Side chains at the interface of a minibinder and a four helix bundle

The target is a four helix bundle protein from Ornithobacterium rhinotracheale.

Target sequence: MRLLIYKEVYDFLLKCYQKTEKYPSSYKHSLGKEQKEKAMELLYSIYDWQLKEEHGSSDEVCKWIELNRVLLRLSFDLELISYAYYVETNKQLKKISAILKSNEFIAKE

Starting minibinder sequence: SSMIIERMFALEGSLLRKSPEDAAETARRVLRRFRSRLKGRLAELAEIMIRAVYERNRDSLPPEVREAVERELAR

Predicted starting complex, target first:
């Protein structure tokens, strides 16, 4: 389980870096740079979450997931990515969120 | 930061070429760089990411490539 989330986040990072390197120069070092940095922040937050507590809250990770969704939507609205890429990458972020939820402590029904 | 992810890209590229010598040398170079430049949490994260990259590719690797890389990871 531990390694699964890192494999998913790595795949997201790889796609993010590959796509943003193909942005027009006016966006590559602005929005593209932000997207790469926020994808790295997501990775760091996942590591911090696991390091701190086995049963700790994933709220901070979820905040970084949502920021990545906002930037992804902006890149779609600016026509920097295709609809297919947008849909697939959102599915990937949803999968990361689902892995987090499966690892959270749930004491109730 | 970019140091971790760029080296992960280099490692994966070497795995996809499926040369045991190339993959072992790349893994050795990446590990040496991480171990000399990173400490604490970042060093632990870097090791996790190396393993994640290897594991996502392992099933597609010839046995000799797997053995060569695993030897470097075990150091």
């Amino acid at each position: 389980m531990r390694l699964l989330i890192y494999k998913e986040v790595y795949d997201f990072l790889l796609k993010c870096y590959q796509k943003t390197e193909k942005y027009p120069s006016s966006y590559k070092h602005s929005l593209g740079k932000e997207q790469k940095e926020k994808a790295m922040e997501l990775l760091y937050s996942i590591y911090d979450w696991q390091l701190k507590e086995e049963h700790g809250s994933s709220d901070e990770v979820c905040k970084w997931i949502e920021l990545n969704r906002v930037l992804l939507r902006l890149s779609f609205d600016l026509e920097l990515i295709s609809y297919a890429y947008y849909v697939e990458t959102n599915k990937q972020l949803k999968k990361i969120s689902a892995i987090l939820k499966s690892n959270e402590f749930i004491a109730k029904e | 930061s970019s140091m971790i992810i760029e080296r992960m890209f280099a490692l994966e590229g070497s795995l996809l070429r499926k040369s045991p010598e190339d993959a072992a040398e790349t893994a050795r170079r990446v590990l040496r760089r991480f171990r000399s430049r990173l400490k604490g949490r970042l060093a632990e994260l870097a090791e996790i990411m190396i393993r994640a990259v290897y594991e996502r590719n392992r099933d597609s690797l010839p046995p000799e490539v797997r053995e060569a890389v695993e030897r470097e990871l075990a150091r």

The structures and binding outcomes described here all come from computer prediction, and none has been measured.

We begin with p.Glu12Phe, and the mutant ranks far lower than the starting design. Glu12, in the binder's first helix, lies against the target's Tyr10 and forms a hydrogen bond with it. Phenylalanine cannot make that bond, and the mutant has no reliable modelled position on the target. A rigid, nonpolar ring seems a poor fit here. The starting design remains the incumbent, our best so far.

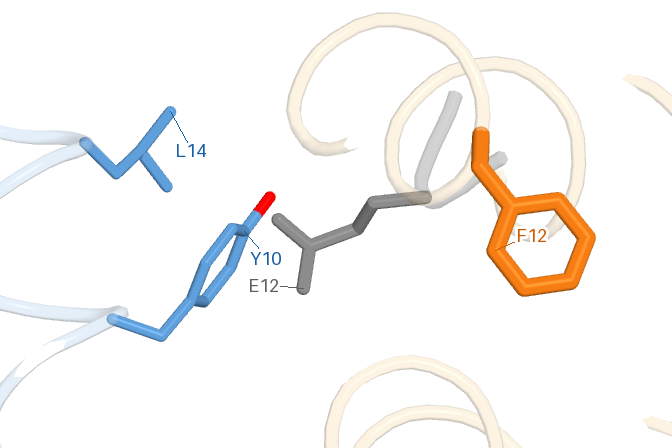
Binder p.Glu12Phe overlaid on the earlier pose near target Tyr10 and Leu14, with the old side chain gray, the new one orange and target residues blue. Each close-up shows one of several predicted models, with close polar atoms joined by dashes; the text counts only contacts that most of the models share.

The next mutant combines p.Phe9Met, p.Leu45Phe, p.Glu55Asp and p.Arg56His. Predicted binding is greatly reduced. In the incumbent, Phe9 of the first helix touches target Tyr10, Leu14 and Tyr17. On the binder's third helix, Leu45 sits among target Tyr6, Leu43, Tyr44 and Tyr47, Glu55 meets target Leu3, and Arg56 forms a salt bridge with target Asp11. No dependable complex emerges. Crowding at 45 or a lost charge pair at 56 could be responsible, but we cannot separate the replacements.

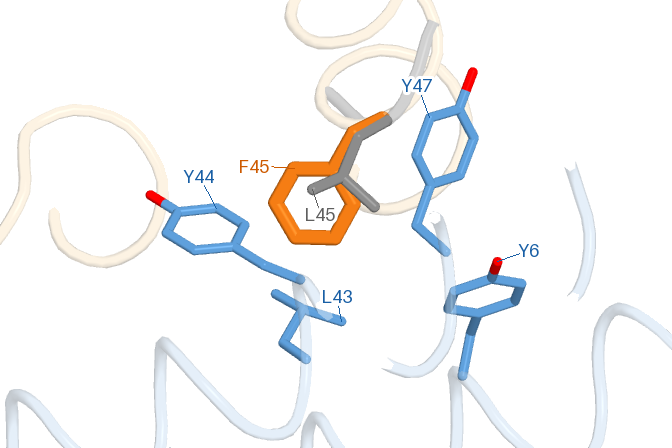
Binder p.Leu45Phe superimposed on the earlier pose, with target Tyr6, Leu43, Tyr44 and Tyr47.

Now take p.Ser1Val with p.Phe9Tyr, a pair computed to be strongly unfavorable. The binder's Ser1, in a loop, hydrogen bonds to target Tyr44 through its backbone, which valine could also do in principle. Tyrosine at 9 adds a hydroxyl to a ring resting on a largely hydrophobic patch, and that group may be hard to accommodate. The mutant's placement is uncertain, so this remains conjecture.

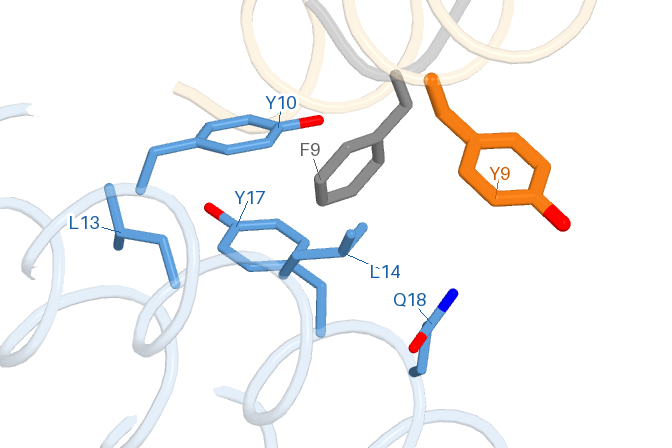
Binder p.Phe9Tyr with target Tyr10, Leu13, Leu14, Tyr17 and Gln18.

With p.Glu44Asp alone, predicted affinity increases. Binder residue 44, on the third helix, both touches and hydrogen bonds to target Tyr47, before and after the replacement. Farther along, the binder's Arg56 gains contact with target Lys7. Aspartate is shorter by a methylene, so it may hold the same bond while giving up less flexibility. This mutant becomes the incumbent, and Asp44 is carried forward.

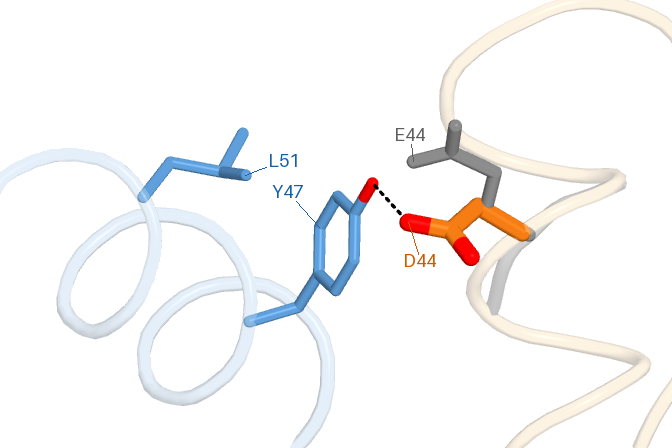
Binder p.Glu44Asp with target Tyr47 and Leu51.

Combining p.Ile5Phe and p.Glu12Lys is expected to reduce affinity sharply. Ile5, in the binder's first helix, nestles among target Tyr10, Leu13, Tyr17 and Met40, where an aromatic ring may be too bulky. Lysine meanwhile reverses the charge of the binder residue bonded to target Tyr10. The prediction settles on no trustworthy arrangement, and either replacement could be the cause.

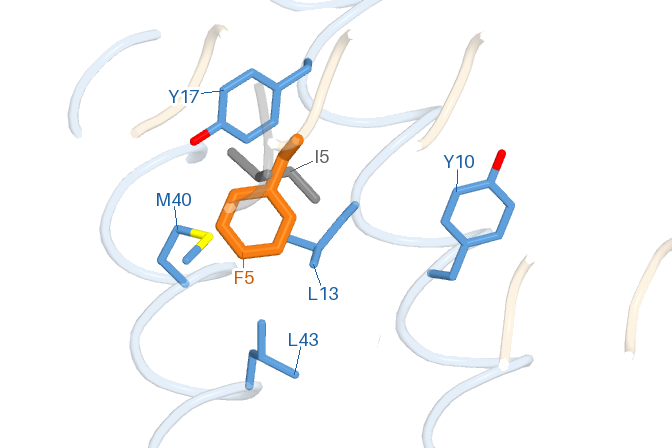
Binder p.Ile5Phe with target Tyr10, Leu13, Tyr17, Met40 and Leu43.

The mutant carrying p.Ile48Val and p.Arg56Met ranks far below the incumbent. The binder's Ile48 lies against target Tyr6 and Tyr47, and valine offers those rings less surface. Methionine at 56 keeps a long side chain but has no charge to pair with target Asp11. Both losses are plausible explanations, although the complex is too uncertain to show either.

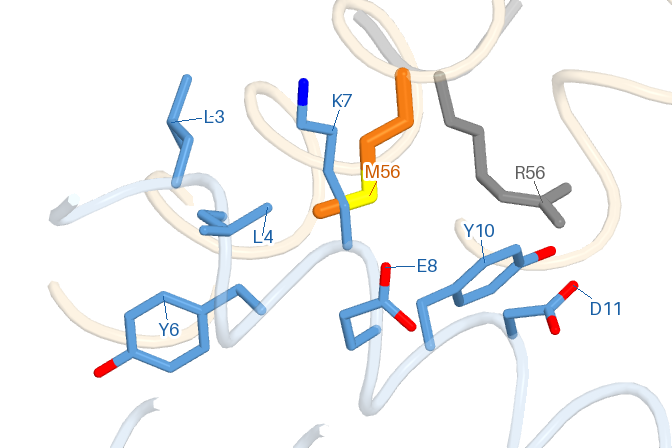
Binder p.Arg56Met placed on the earlier pose, with target Leu3, Leu4, Tyr6, Lys7, Glu8, Tyr10 and Asp11.

Next come p.Glu12Arg, p.Leu42Val, p.Leu45Val and p.Arg56Tyr together, and predicted binding is improved. The binder's Arg12 gives up the glutamate's bond to target Tyr10 and leans on target Leu14. On the third helix, Val42 rests against target Tyr44, which leucine only grazed, while the smaller Val45 keeps contact with target Leu43, Tyr44 and Tyr47. Binder Tyr56 lies along target Lys7, Tyr10 and Asp11, exchanging the salt bridge for a hydrogen bond to Asp11.

Notice that the neighbors adjust too. Binder Phe9 gains target Gln18 but leaves Tyr10, and binder Ile5 leaves target Tyr10 and Leu13. Binder Arg41 picks up target Tyr44, and binder Glu55 picks up target Lys7. No single replacement can claim the gain, but evidently neither an acid at 12 nor a salt bridge at 56 is essential. All four enter the new incumbent.

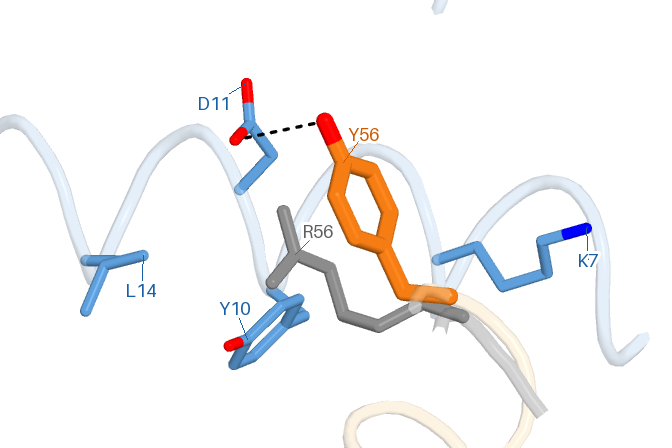
Binder p.Arg56Tyr with target Lys7, Tyr10, Asp11 and Leu14.

From there we try p.Phe9Ile, p.Ile48Met, p.Ala52Val and p.Glu55Arg. Predicted affinity decreases steeply. In the binder, Ile9 keeps target Leu14 and Tyr17 but misses Gln18, Met48 keeps target Tyr6 but loses Tyr47, and Arg55 keeps target Leu3 but loses Lys7. Binder Val52 touches target Tyr6 just as alanine did. Although binder Ile4 gains target Met40, the thinner contact across both helices probably outweighs it.

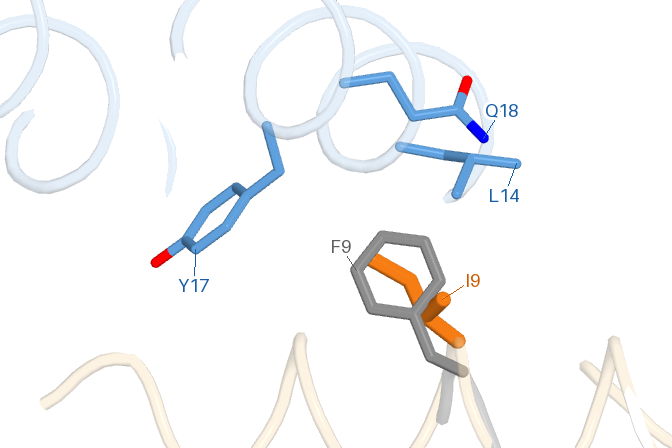
Binder p.Phe9Ile with target Leu14, Tyr17 and Gln18.

The replacements p.Arg41Ala and p.Met49Ala are computed to be highly unfavorable together. Both sit on the binder's third helix. Arg41 lies across target Tyr44 and Tyr47 and forms a salt bridge with target Asp48, while Met49 reaches target Tyr6, Tyr10 and Leu43. Alanine's methyl can supply neither the charge nor the reach, which may be why no convincing complex is found.

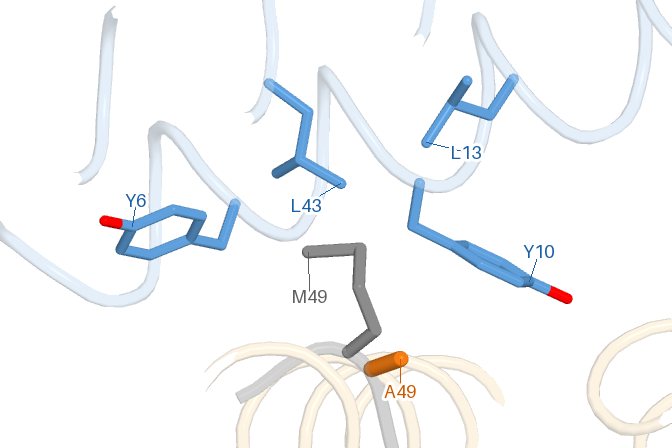
Binder p.Met49Ala overlaid on the earlier pose, with target Tyr6, Tyr10, Leu13 and Leu43.

On its own, p.Glu55Phe ranks far lower than the incumbent. The new ring still touches target Leu3 but loses Lys7, whose positive charge suited glutamate. The effect spreads: binder Tyr56 loses target Tyr10 and its hydrogen bond to Asp11, and binder Phe9 loses target Gln18. Binder Ala52 and Tyr56 now meet target Leu3, and binder Arg12 meets target Tyr10, without making up the difference. We can infer that Glu55 helps seat this end of the helix.

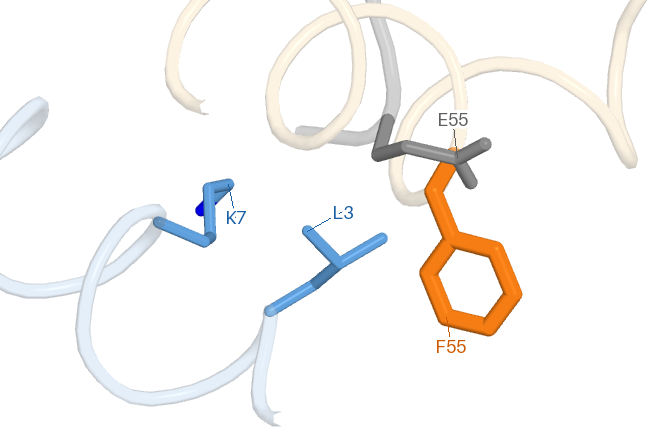
Binder p.Glu55Phe with target Leu3 and Lys7.

With p.Ile5Ser and p.Asp44Pro, predicted binding is severely reduced. Serine puts a small polar group where the binder's Ile5 covered target Tyr17. Proline removes the carboxylate that bonded to target Tyr47 and, lacking a backbone amide hydrogen, may distort the binder's third helix. The mutant cannot be positioned with confidence, and the share of each replacement is unknown.

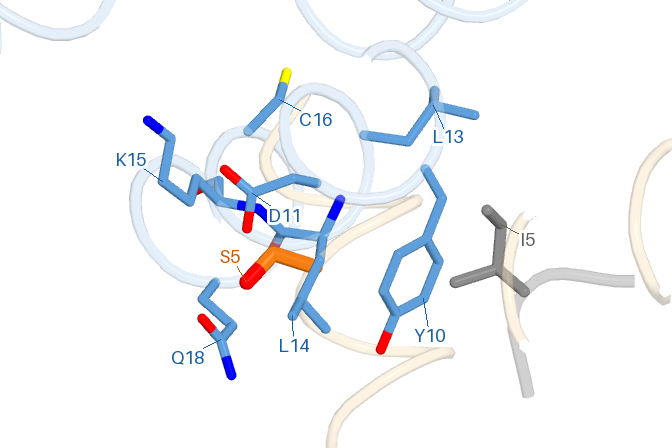
Binder p.Ile5Ser superimposed on the earlier pose, with target Tyr10, Asp11, Leu13, Leu14, Lys15, Cys16 and Gln18.

Consider p.Arg41Thr with p.Val45Trp, which is expected to reduce affinity greatly. Threonine at binder position 41 cannot form the salt bridge with target Asp48. Tryptophan must fit where valine sat among target Leu43, Tyr44 and Tyr47. We have no credible complex to inspect, but the earlier phenylalanine at 45 fared similarly, hinting that space is limited. Both rings, however, came with other replacements.

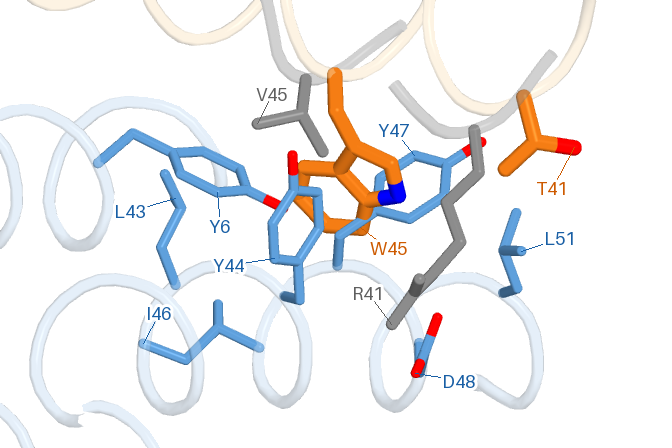
Binder p.Val45Trp and p.Arg41Thr placed on the earlier pose, with target Tyr6, Leu43, Tyr44, Ile46, Tyr47, Asp48 and Leu51.

Another mutant brings together p.Ile5Ser, p.Arg41Pro, p.Met49Arg and p.Tyr56Arg. It ranks much lower. The binder gives up its hydrophobic side chain against target Tyr17 and trades its partner for target Asp48 for a helix-breaking proline. It also brings a charge to the patch formed by target Tyr6, Tyr10 and Leu43. Arginine at 56 served in earlier incumbents, making it a less likely culprit, though the modelled placement is too doubtful to tell.

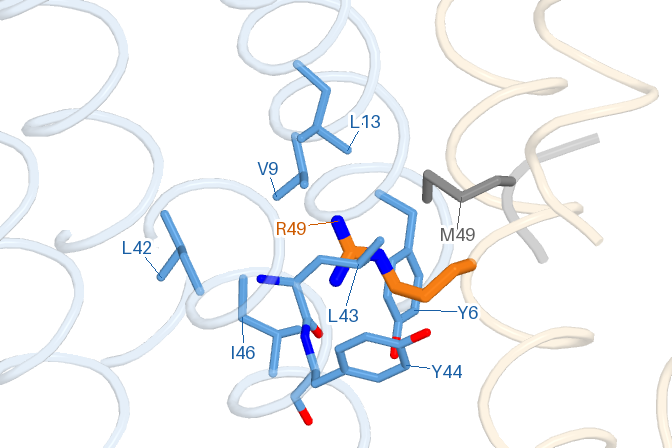
Binder p.Met49Arg overlaid on the earlier pose, with target Tyr6, Val9, Leu13, Leu42, Leu43, Tyr44 and Ile46.

For the single replacement p.Asn57Arg, predicted affinity decreases markedly. Asn57, on the binder's third helix, only brushes target Tyr10, yet the longer, charged arginine leaves no well-defined complex. So faint a contact does not explain so large an effect.

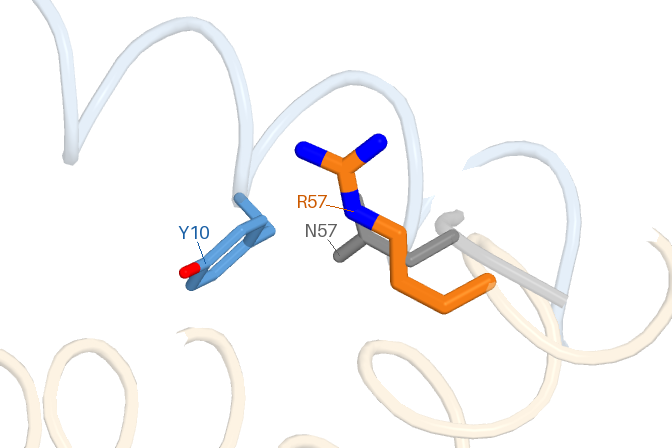
Binder p.Asn57Arg with target Tyr10.

One helical turn earlier, p.Val53Phe is computed to be very unfavorable. The binder's Val53 sits against target Tyr10. We might imagine two aromatic rings stacking there, but the prediction offers no reliable binding arrangement. Perhaps the broad, rigid ring cannot fit beside that tyrosine.

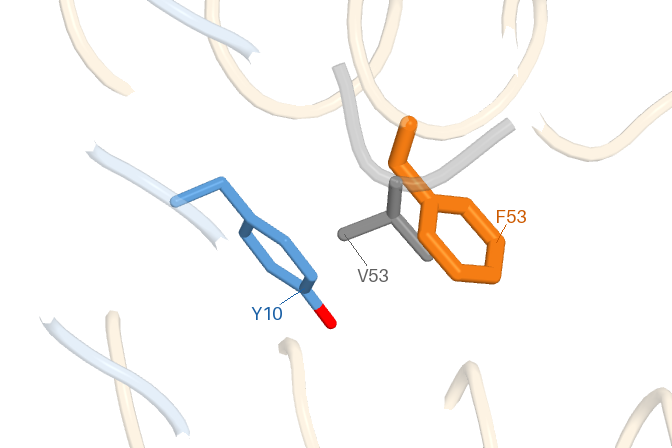
Binder p.Val53Phe with target Tyr10.

We return to position 55 with p.Glu55Lys, and predicted binding is much reduced. The lysine keeps target Leu3 and forms a salt bridge with target Glu109, but it loses target Lys7. Binder Ile48 gains target Met1, and binder Ala52 gains target Leu3 and Lys7. As with phenylalanine at 55, binder Tyr56 loses target Tyr10 and its bond to Asp11, and binder Phe9 loses target Gln18. A new salt bridge apparently cannot compensate for unsettling those contacts.

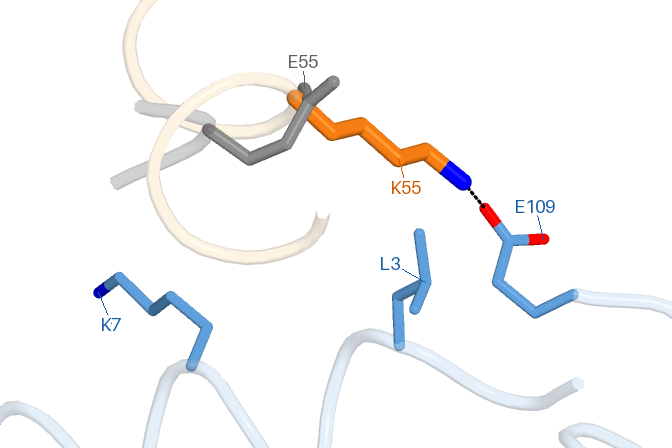
Binder p.Glu55Lys with target Leu3, Lys7 and Glu109.

The pair p.Met49Leu and p.Val53Met is expected to enhance affinity. The binder's Leu49 keeps target Tyr10 and Leu43 while letting go of Tyr6, and its Met53 touches target Tyr10 as valine did. Binder Arg12 gains a hydrogen bond to target Tyr10, and binder Phe9 loses target Gln18, so that contact seems dispensable. Flexible methionine may mold itself around the tyrosine where phenylalanine could not, although the gain belongs to the pair. Both replacements are kept.

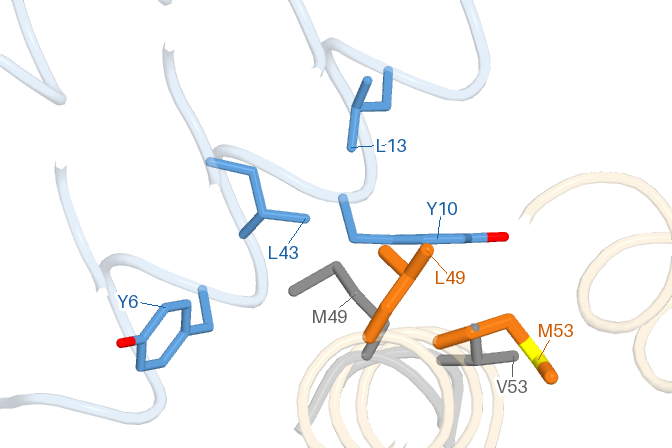
Binder p.Met49Leu and p.Val53Met with target Tyr6, Tyr10, Leu13 and Leu43.

That mutant is the best design overall. It ranks far higher than the start and has a confidently predicted interface, carrying p.Glu12Arg, p.Leu42Val, p.Glu44Asp, p.Leu45Val, p.Met49Leu, p.Val53Met and p.Arg56Tyr.

Final sequence: SSMIIERMFALRGSLLRKSPEDAAETARRVLRRFRSRLKGRVADVAEILIRAMYEYNRDSLPPEVREAVERELAR

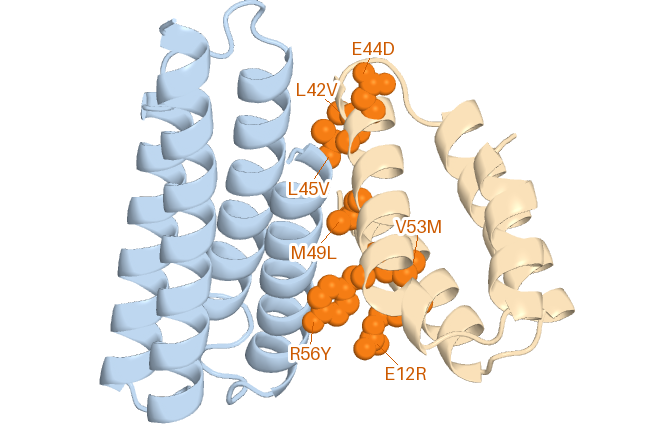
The whole final complex, with the target pale blue, the binder pale orange and side chains that differ from the start as orange spheres.

So what does this target want? It presents a helical surface rich in tyrosine, and the predictions favor covering it with modestly sized hydrophobic side chains. On the binder's third helix, that means Val42 and Val45 at target Tyr44, Ile48 across target Tyr6 and Tyr47, Ala52 at target Tyr6, and Leu49 and Met53 at target Tyr10. From the first helix, binder Met8 also meets target Tyr10, while binder Ile5 and Phe9 cover target Tyr17.

Around this core, the predictions favor well-matched polar partners: binder Arg41 for target Asp48, binder Asp44 for target Tyr47, binder Arg12 for target Tyr10, and binder Tyr56 for target Asp11. They also favor keeping the binder's Glu55 beside target Leu3 and Lys7.

The clearest things to avoid, each tested alone, are phenylalanine at binder positions 12, 53 or 55, lysine at 55 and arginine at 57. Rings at 5 or 45, prolines in the third helix, and substitutes for Phe9, Arg41 or Ile48 also look unfavorable, though only in combinations. Overall, the predictions favor side chains that fit closely around the target's tyrosines while preserving the polar contacts at their edges.